Mutating a minibinder against dTTP/UTP pyrophosphatase

The target is dTTP/UTP pyrophosphatase from Gammaproteobacteria.

Target sequence: MILASRSSRRRDLLQLITPDFRVIPADVDESLRDDETPDKFVSRLAEAKARGVVSHAYVGEFIIGADTTVSAGGIIFNKPIDQNDFMGMMELLSGNTHQVYSGICLLADGQADVRAVRTDVTFRHLTTEECLHYWQTGEPEDKAGGYGIQGSAARFIESIQGSYTNVVGLPLVELEAMLDDAS

Starting binder: VPPDRDRERYIAQIARLIKRRQRRRGEYTDERLRRVIAVLKRKTARQLAEFLKLLEAAEDAEEAEQQ

Folding the sequences together gives this model.
């Protein structure tokens, strides 16, 4: 089994359902396409990442691709470019409910199962001071929406409606169902 | 004529609603609003239109609550 992701969070999550996999990251163009909805965006990227490492797979070996994005009212929040971009994103997410979408692709022998999972996350009101402190941790730099739930941003989250593992970046309930269907 | 007029109009409308929220909480600064506008300028007209609908609905609900 191959996990086609650089994310340590996804590696740690996948270990909860299987200890036996290889990590081989894929490099893909992660640019948003015109008129692409968040669910289609993460589904496309999850599949592209899985297909990007097909040459490394043994016959019958599963490849797992995944991608995660943050959306509010149709706006997709990418990784912050810099501190000012991060602060502007936090203004839009502060005190609001946003959506976390993760795409999963399970690829074996040219057959792909692709799913998108949505979870609603509500931030409490965030002050400028606490957002600046969070930026200084370095945690926002490599994350869609500028935050990760497993780190210091846990204290920003008022509620989750959906899957915790989806918010982390690999929805395990759905992934296990996909693996069961493929066996 | 240019498709950017819709984007600029949506950005202006979103910025006005965000500014109103910030003032209501006593938290407005020009710098904070400028950061929001910079994020919005990188978004498509469709994304901005959908987000504006979200903010308008939230604003209408808040006004009804206050009388």
């Amino acid at each position: 089994m191959i996990l086609a992701s650089r994310s340590s969070r996804r590696r740690d999550l996948l270990q909860l359902i299987t200890p036996d996999f290889r990590v081989i990251p894929a490099d893909v163009d992660e640019s948003l396409r015109d008129d692409e909805t968040p669910d289609k965006f993460v589904s496309r990227l999850a599949e592209a990442k899985a297909r990007g490492v097909v040459s490394h797979a043994y016959v019958g070996e599963f490849i797992i691709g995944a991608d995660t994005t943050v959306s509010a009212g149709g706006i997709i929040f990418n990784k912050p470019i810099d501190q000012n971009d991060f602060m502007g994103m936090m203004e839009l997410l502060s005190g609001n409910t946003h959506q976390v979408y993760s795409g999963i692709c399970l690829l074996a022998d040219g057959q792909a199962d692709v799913r998108a999972v949505r979870t609603d996350v509500t931030f409490r009101h965030l002050t400028t001071e606490e957002c600046l402190h969070y930026w200084q941790t370095g945690e926002p730099e490599d994350k869609a929406g500028g935050y990760g739930i497993q780190g210091s941003a846990a204290r920003f989250i008022e509620s989750i409606q959906g899957s915790y593992t989806n918010v982390v970046g690999l929805p395990l309930v759905e992934l296990e169902a996909m693996l069961d269907d493929a066996s | 004529v240019p498709p950017d007029r819709d984007r600029e109009r949506y950005i202006a409308q979103i910025a006005r609603l965000i500014k109103r929220r910030q003032r209501r909480r006593g938290e407005y600064t020009d710098e904070r609003l400028r950061r929001v506008i910079a994020v919005l300028k990188r978004k498509t007209a469709r994304q901005l239109a959908e987000f504006l609908k979200l903010l308008e609905a939230a604003e209408d609900a808040e006004e009804a609550e206050q009388q």

Every effect described here rests on a model's assessment of the interface, so structures and outcomes alike are computed rather than measured.

1. In the starting binder, the first parent, K43 touches target I75 and hydrogen-bonds to the I76 backbone. Binder F51 lies against target A72, G73, I75 and L92, with a backbone-to-backbone hydrogen bond to G73. Does K43Q/F51L weaken or strengthen the predicted grip? Result: Neither, it is essentially unchanged, and the parent stays. Both new residues touch only target I75, but contacts gained elsewhere with T128, L92 and G73 may compensate.

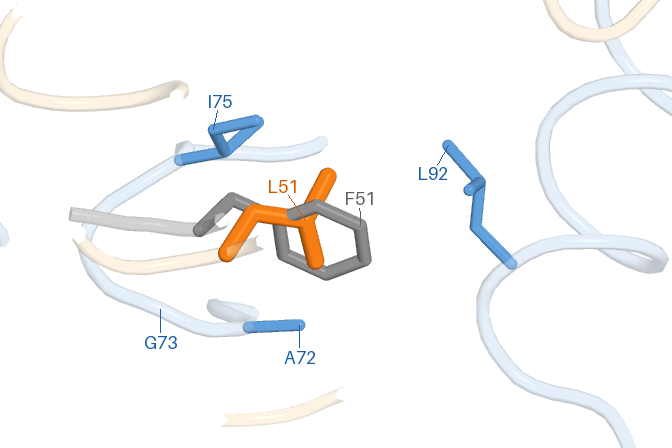
F51L beside target A72, G73, I75 and L92, with the old side chain gray, the new one orange and target residues blue. In every panel, a dashed line is a polar contact in that particular model; the description keeps to bonds found in a majority of the models.

2. Binder R21, in helix 1, hydrogen-bonds to target N96. With R21K, would modelled binding get stronger? Result: Yes, and this becomes the parent. Lysine bonds to the target's S94 backbone instead, which may suit its shorter reach. Binder R32 also gains a bond to target T128, and binder L40 meets target L92.

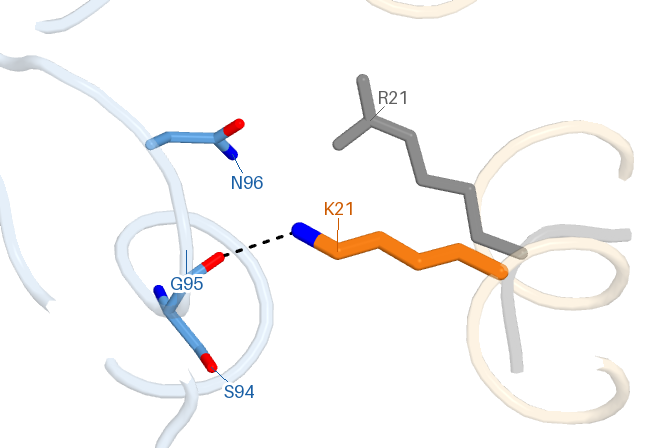
R21K with target S94, G95 and N96.

3. Binder F51 rests on the target patch around I75, while binder L55 has no lasting contact. What does F51Y/L55I do to predicted engagement? Result: Probably nothing, so neither mutation is kept. Tyrosine preserves the ring's contacts and adds a hydrogen bond to the target's L92 backbone, perhaps offset by binder I18 leaving that residue. Position 55 stays unengaged.

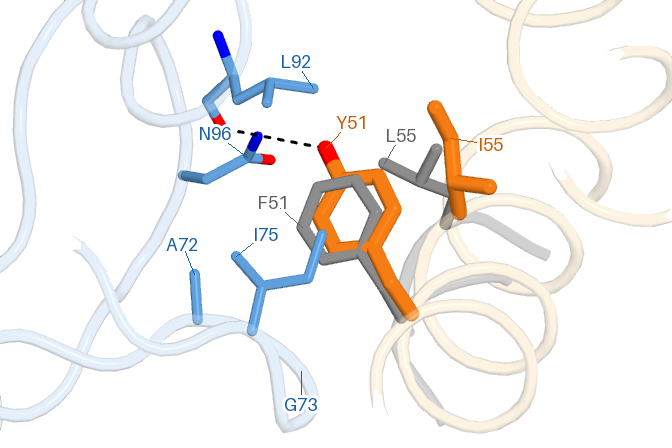
F51Y/L55I with target A72, G73, I75, L92 and N96.

4. Binder R25 leans on target H125, and binder K43 contacts target I75 and I76. Does R25H/K43W loosen or tighten the computed grip? Result: Neither, and the parent stays. Histidine keeps the H125 contact, and tryptophan covers target I75, F77 and L92. Hydrogen bonds to the target's I76 and G73 backbones disappear, possibly cancelling the extra hydrophobic packing.

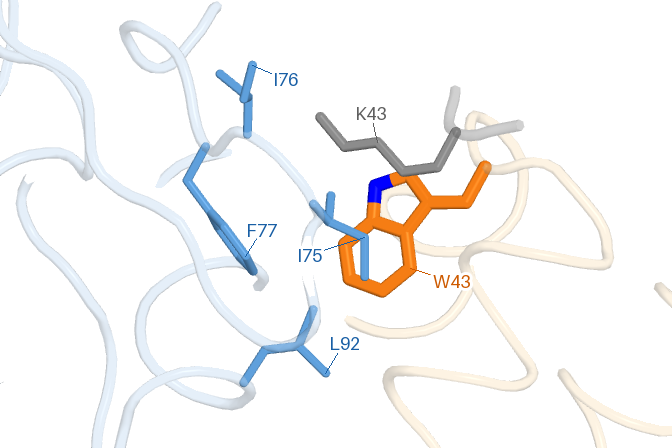
K43W with target I75, I76, F77 and L92.

5. Binder E27, in the loop after helix 1, hydrogen-bonds to target H125, which binder R25 also touches. Would R25H/E27T strengthen predicted binding? Result: No, it weakens, and the pair is dropped. Histidine still meets H125, but threonine finds no stable partner. Since R25H is tolerated in trial 4, losing glutamate's bond is the likelier cause.

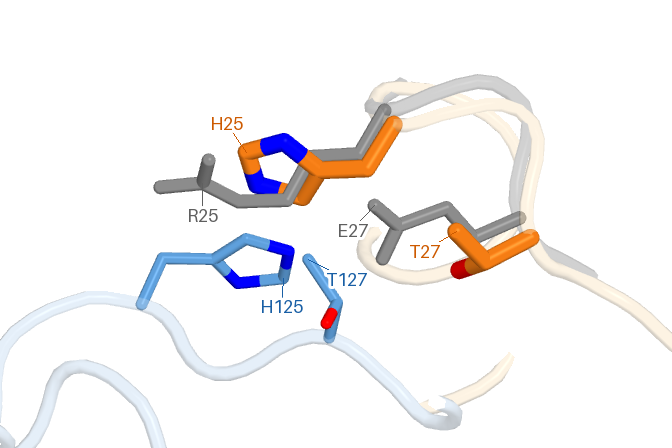
R25H/E27T with target H125 and T127.

6. Binder E27 bonds to target H125, and binder L40, in helix 2, sits against target L92. What is the expected consequence of E27S/L40A? Result: Probably much weaker engagement, so the parent stays. The model cannot place this binder reliably, leaving no contacts to interpret. Shortening both a polar and a hydrophobic contact residue may cost too much, though their shares cannot be separated.

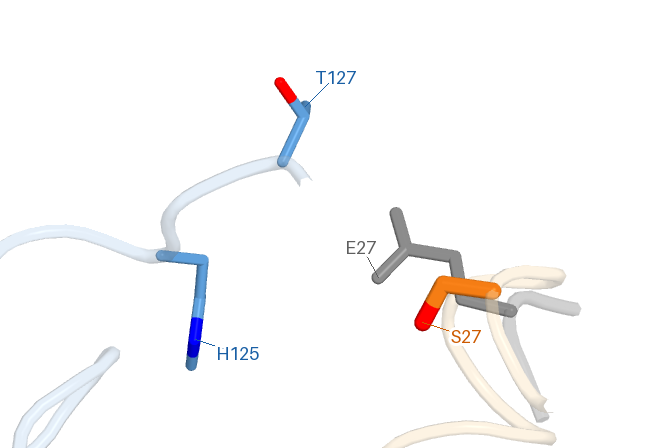
E27S with target H125 and T127.

7. Binder R25 and E27 both contact target H125. Does R25Y/E27L weaken or strengthen the modelled grip? Result: It weakens it greatly and is discarded. Tyrosine still rests on H125, while leucine only grazes target L126. Leucine's side chain cannot hydrogen-bond, which again suggests a need for glutamate, although tyrosine's bulk may contribute.

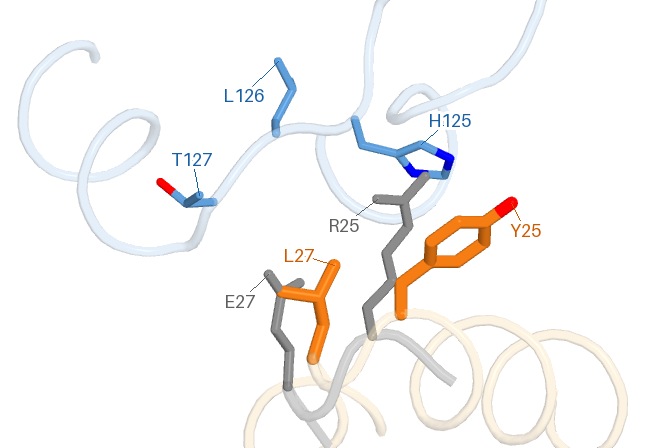
R25Y/E27L with target H125, L126 and T127.

8. Binder E27 bonds to target H125, while binder R46, in helix 3, lies against target D35 and bonds to its backbone. Would E27H/R46K make computed binding stronger? Result: No, it weakens, and the parent stays. Histidine just brushes target E91, and lysine scarcely reaches D35. Either lost hydrogen bond could be responsible, as could packing lost elsewhere.

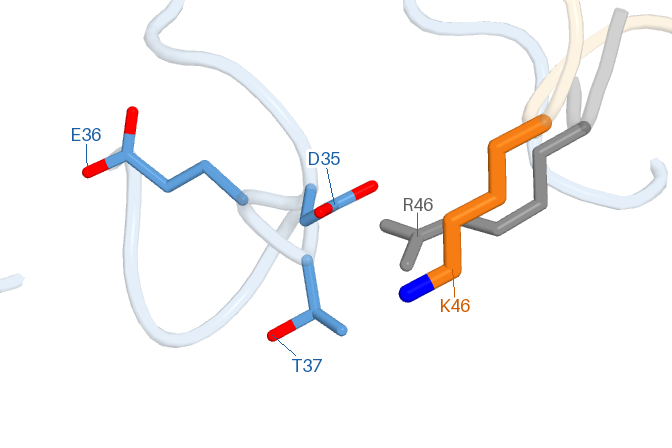
R46K with target D35, E36 and T37.

9. Binder R35, in helix 2, bonds to target N84 and touches M87. Binder L54, in helix 3, contacts target A72 and G73. What do you predict for R35Q/L54E? Result: Probably stronger engagement, giving a new parent. Glutamine keeps both of arginine's contacts, glutamate keeps G73, and binder Q22 and E50 gain packing. The contacts give no clear explanation, and neither mutation can be credited alone.

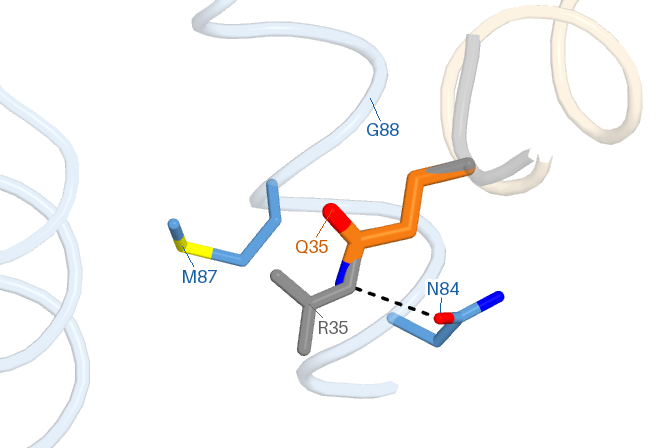
R35Q with target N84, M87 and G88.

10. Binder R25 now both touches and hydrogen-bonds to target H125, and binder F51 still covers the target's I75 patch. Does R25K/F51M loosen or tighten the predicted grip? Result: It loosens it sharply and is dropped. Lysine hardly reaches H125, while methionine loses target A72 but retains the G73 backbone bond. Either loss may matter.

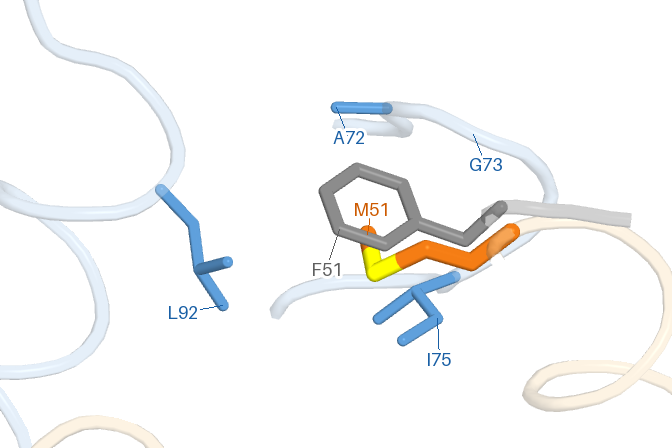
F51M with target A72, G73, I75 and L92.

11. Binder R25 bonds to target H125, binder R32 forms a salt bridge with target E91 and bonds to T128, and binder L55 has no steady partner. Would R25H/R32K/L55Y strengthen modelled binding? Result: Yes, and all three enter the parent. Histidine rests on H125, lysine keeps both interactions while adding packing against T128, and tyrosine grazes target N96. Binder I18 regains target L92. A closer fit that preserves the salt bridge may help, but no mutation is isolated.

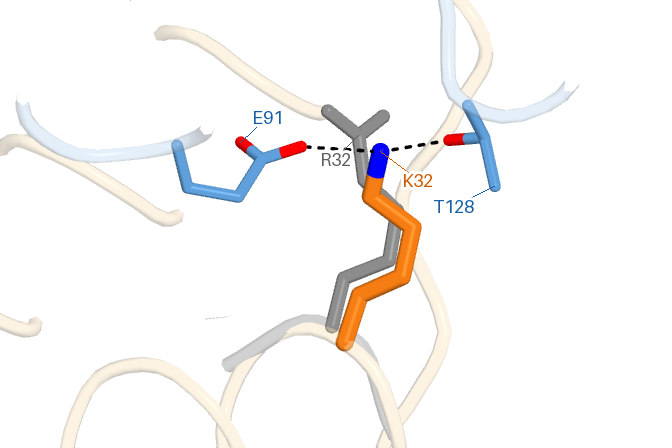
R32K with target E91 and T128.

12. Binder Q35 bonds to target N84 and touches M87, while binder R42 touches target I81 and pairs with D85. How is Q35K/R42K expected to affect engagement? Result: Probably no change, so the parent stays. K35 merely rests on N84, and K42 keeps only the salt bridge, suggesting that the lost contacts contribute little.

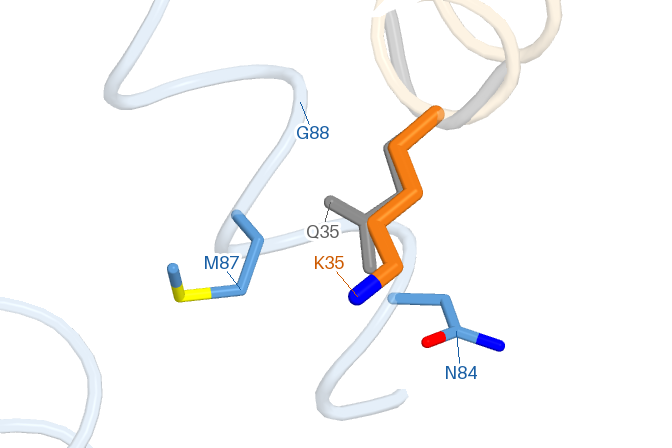
Q35K with target N84, M87 and G88.

13. Binder K32 contacts target E91 and T128, binder Q35 contacts target N84 and M87, and binder A58 grazes target N96. Does K32E/Q35Y/A58P weaken or strengthen the computed grip? Result: It weakens it greatly and is discarded. The binder docks differently, with glutamate on target I75, tyrosine on A72 and G73, and proline unengaged. Charge repulsion from E91 and proline's disruption of helix 3 are both plausible causes.

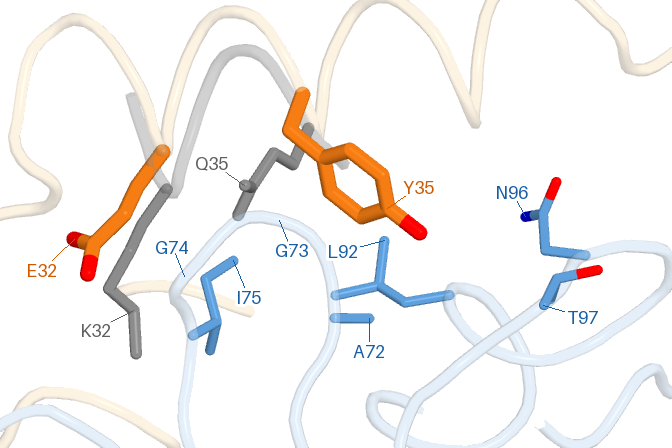
K32E/Q35Y near target A72, G73 and I75, with the old binder laid onto the new pose.

14. Binder F51 touches target A72, G73, I75 and L92. Would F51L alone strengthen predicted binding? Result: No, it becomes far weaker, and the parent stays. Leucine keeps only A72 and I75, and the lost G73 backbone bond may matter, even though binder Y55 gains target L92. The same mutation is tolerated in trial 1, so its effect appears to depend on the surrounding sequence.

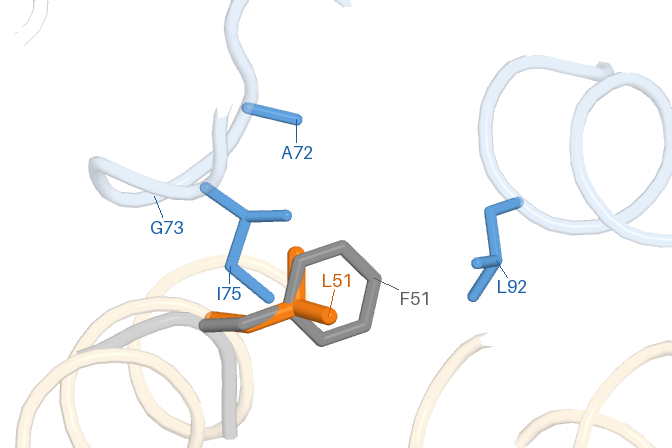
F51L with target A72, G73, I75 and L92.

15. Binder F51 again starts on that patch, bonded to the target's G73 backbone. What do you predict for F51Q? Result: Probably much weaker engagement, so it is dropped. Glutamine touches only target I75. A polar amide may suit this nonpolar surface poorly, and the backbone bond is again missing.

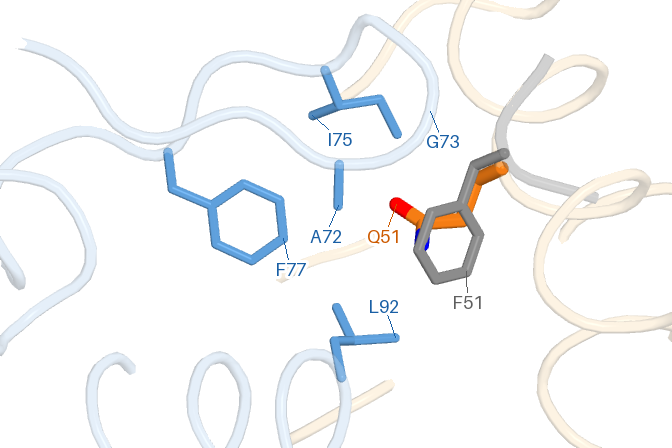
F51Q with target A72, G73, I75, F77 and L92.

16. Binder T44, in the loop before helix 3, skims target D35, while binder F51 covers the target's I75 patch and bonds to G73. Does T44S/F51G loosen or tighten the modelled grip? Result: It tightens it, and both mutations are kept. Serine hydrogen-bonds to D35, and glycine retains the G73 backbone bond. Binder K21 and Q47 gain bonds to the backbones of target E91 and I76, respectively. Removing the ring may let the binder settle closer, but serine could also account for the gain.

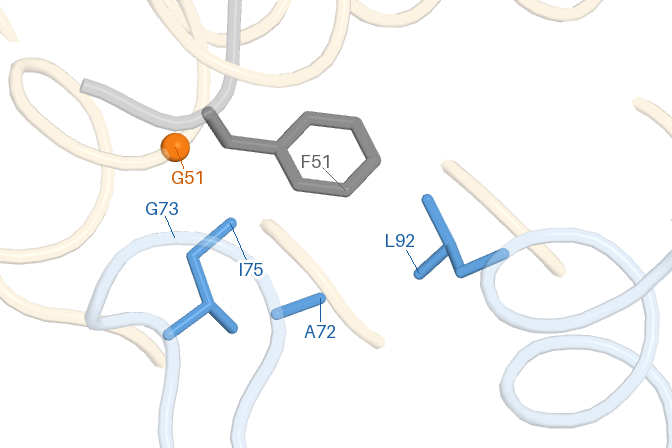
F51G with target A72, G73, I75 and L92.

The best design carries R21K/R25H/R32K/Q35/T44S/F51G/L54E/L55Y, where Q35 comes from R35Q. Its interface is confidently modelled, and it is predicted to bind far better than the starting binder.

Final binder: VPPDRDRERYIAQIARLIKRKQRRHGEYTDEKLRQVIAVLKRKSARQLAEGLKEYEAAEDAEEAEQQ

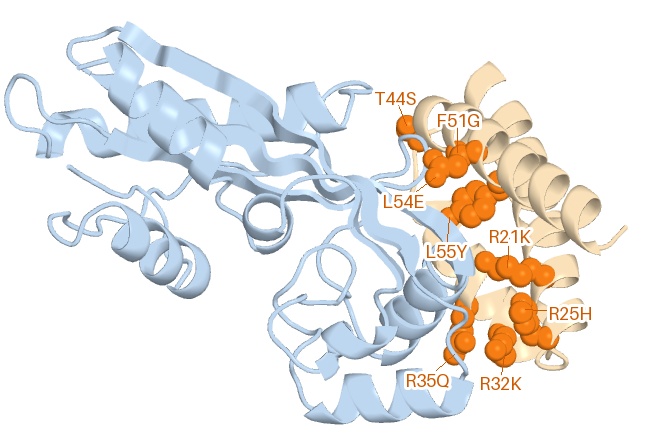
The final complex, with the target pale blue, the binder pale orange and side chains that differ from the start as orange spheres.

The predictions favor a hydrophobic center, with binder I18, V36, V39, L40 and Y55 around target L92, surrounded by polar contacts. They favor glutamate at binder position 27 for target H125, and positive residues at 32 and 42 for target E91 and D85. Lysine is preferred to arginine at 21, the only gain traced to a single mutation. Binder S44 and R46 supply hydrogen bonds to target D35.

At binder position 51, phenylalanine, tyrosine and glycine all appear in well-rated designs that keep the backbone bond to target G73, although that bond does not rescue R25K/F51M. The predictions argue against replacing E27, placing leucine or glutamine alone at 51, or combining a charge reversal at 32 with tyrosine at 35 and proline in helix 3.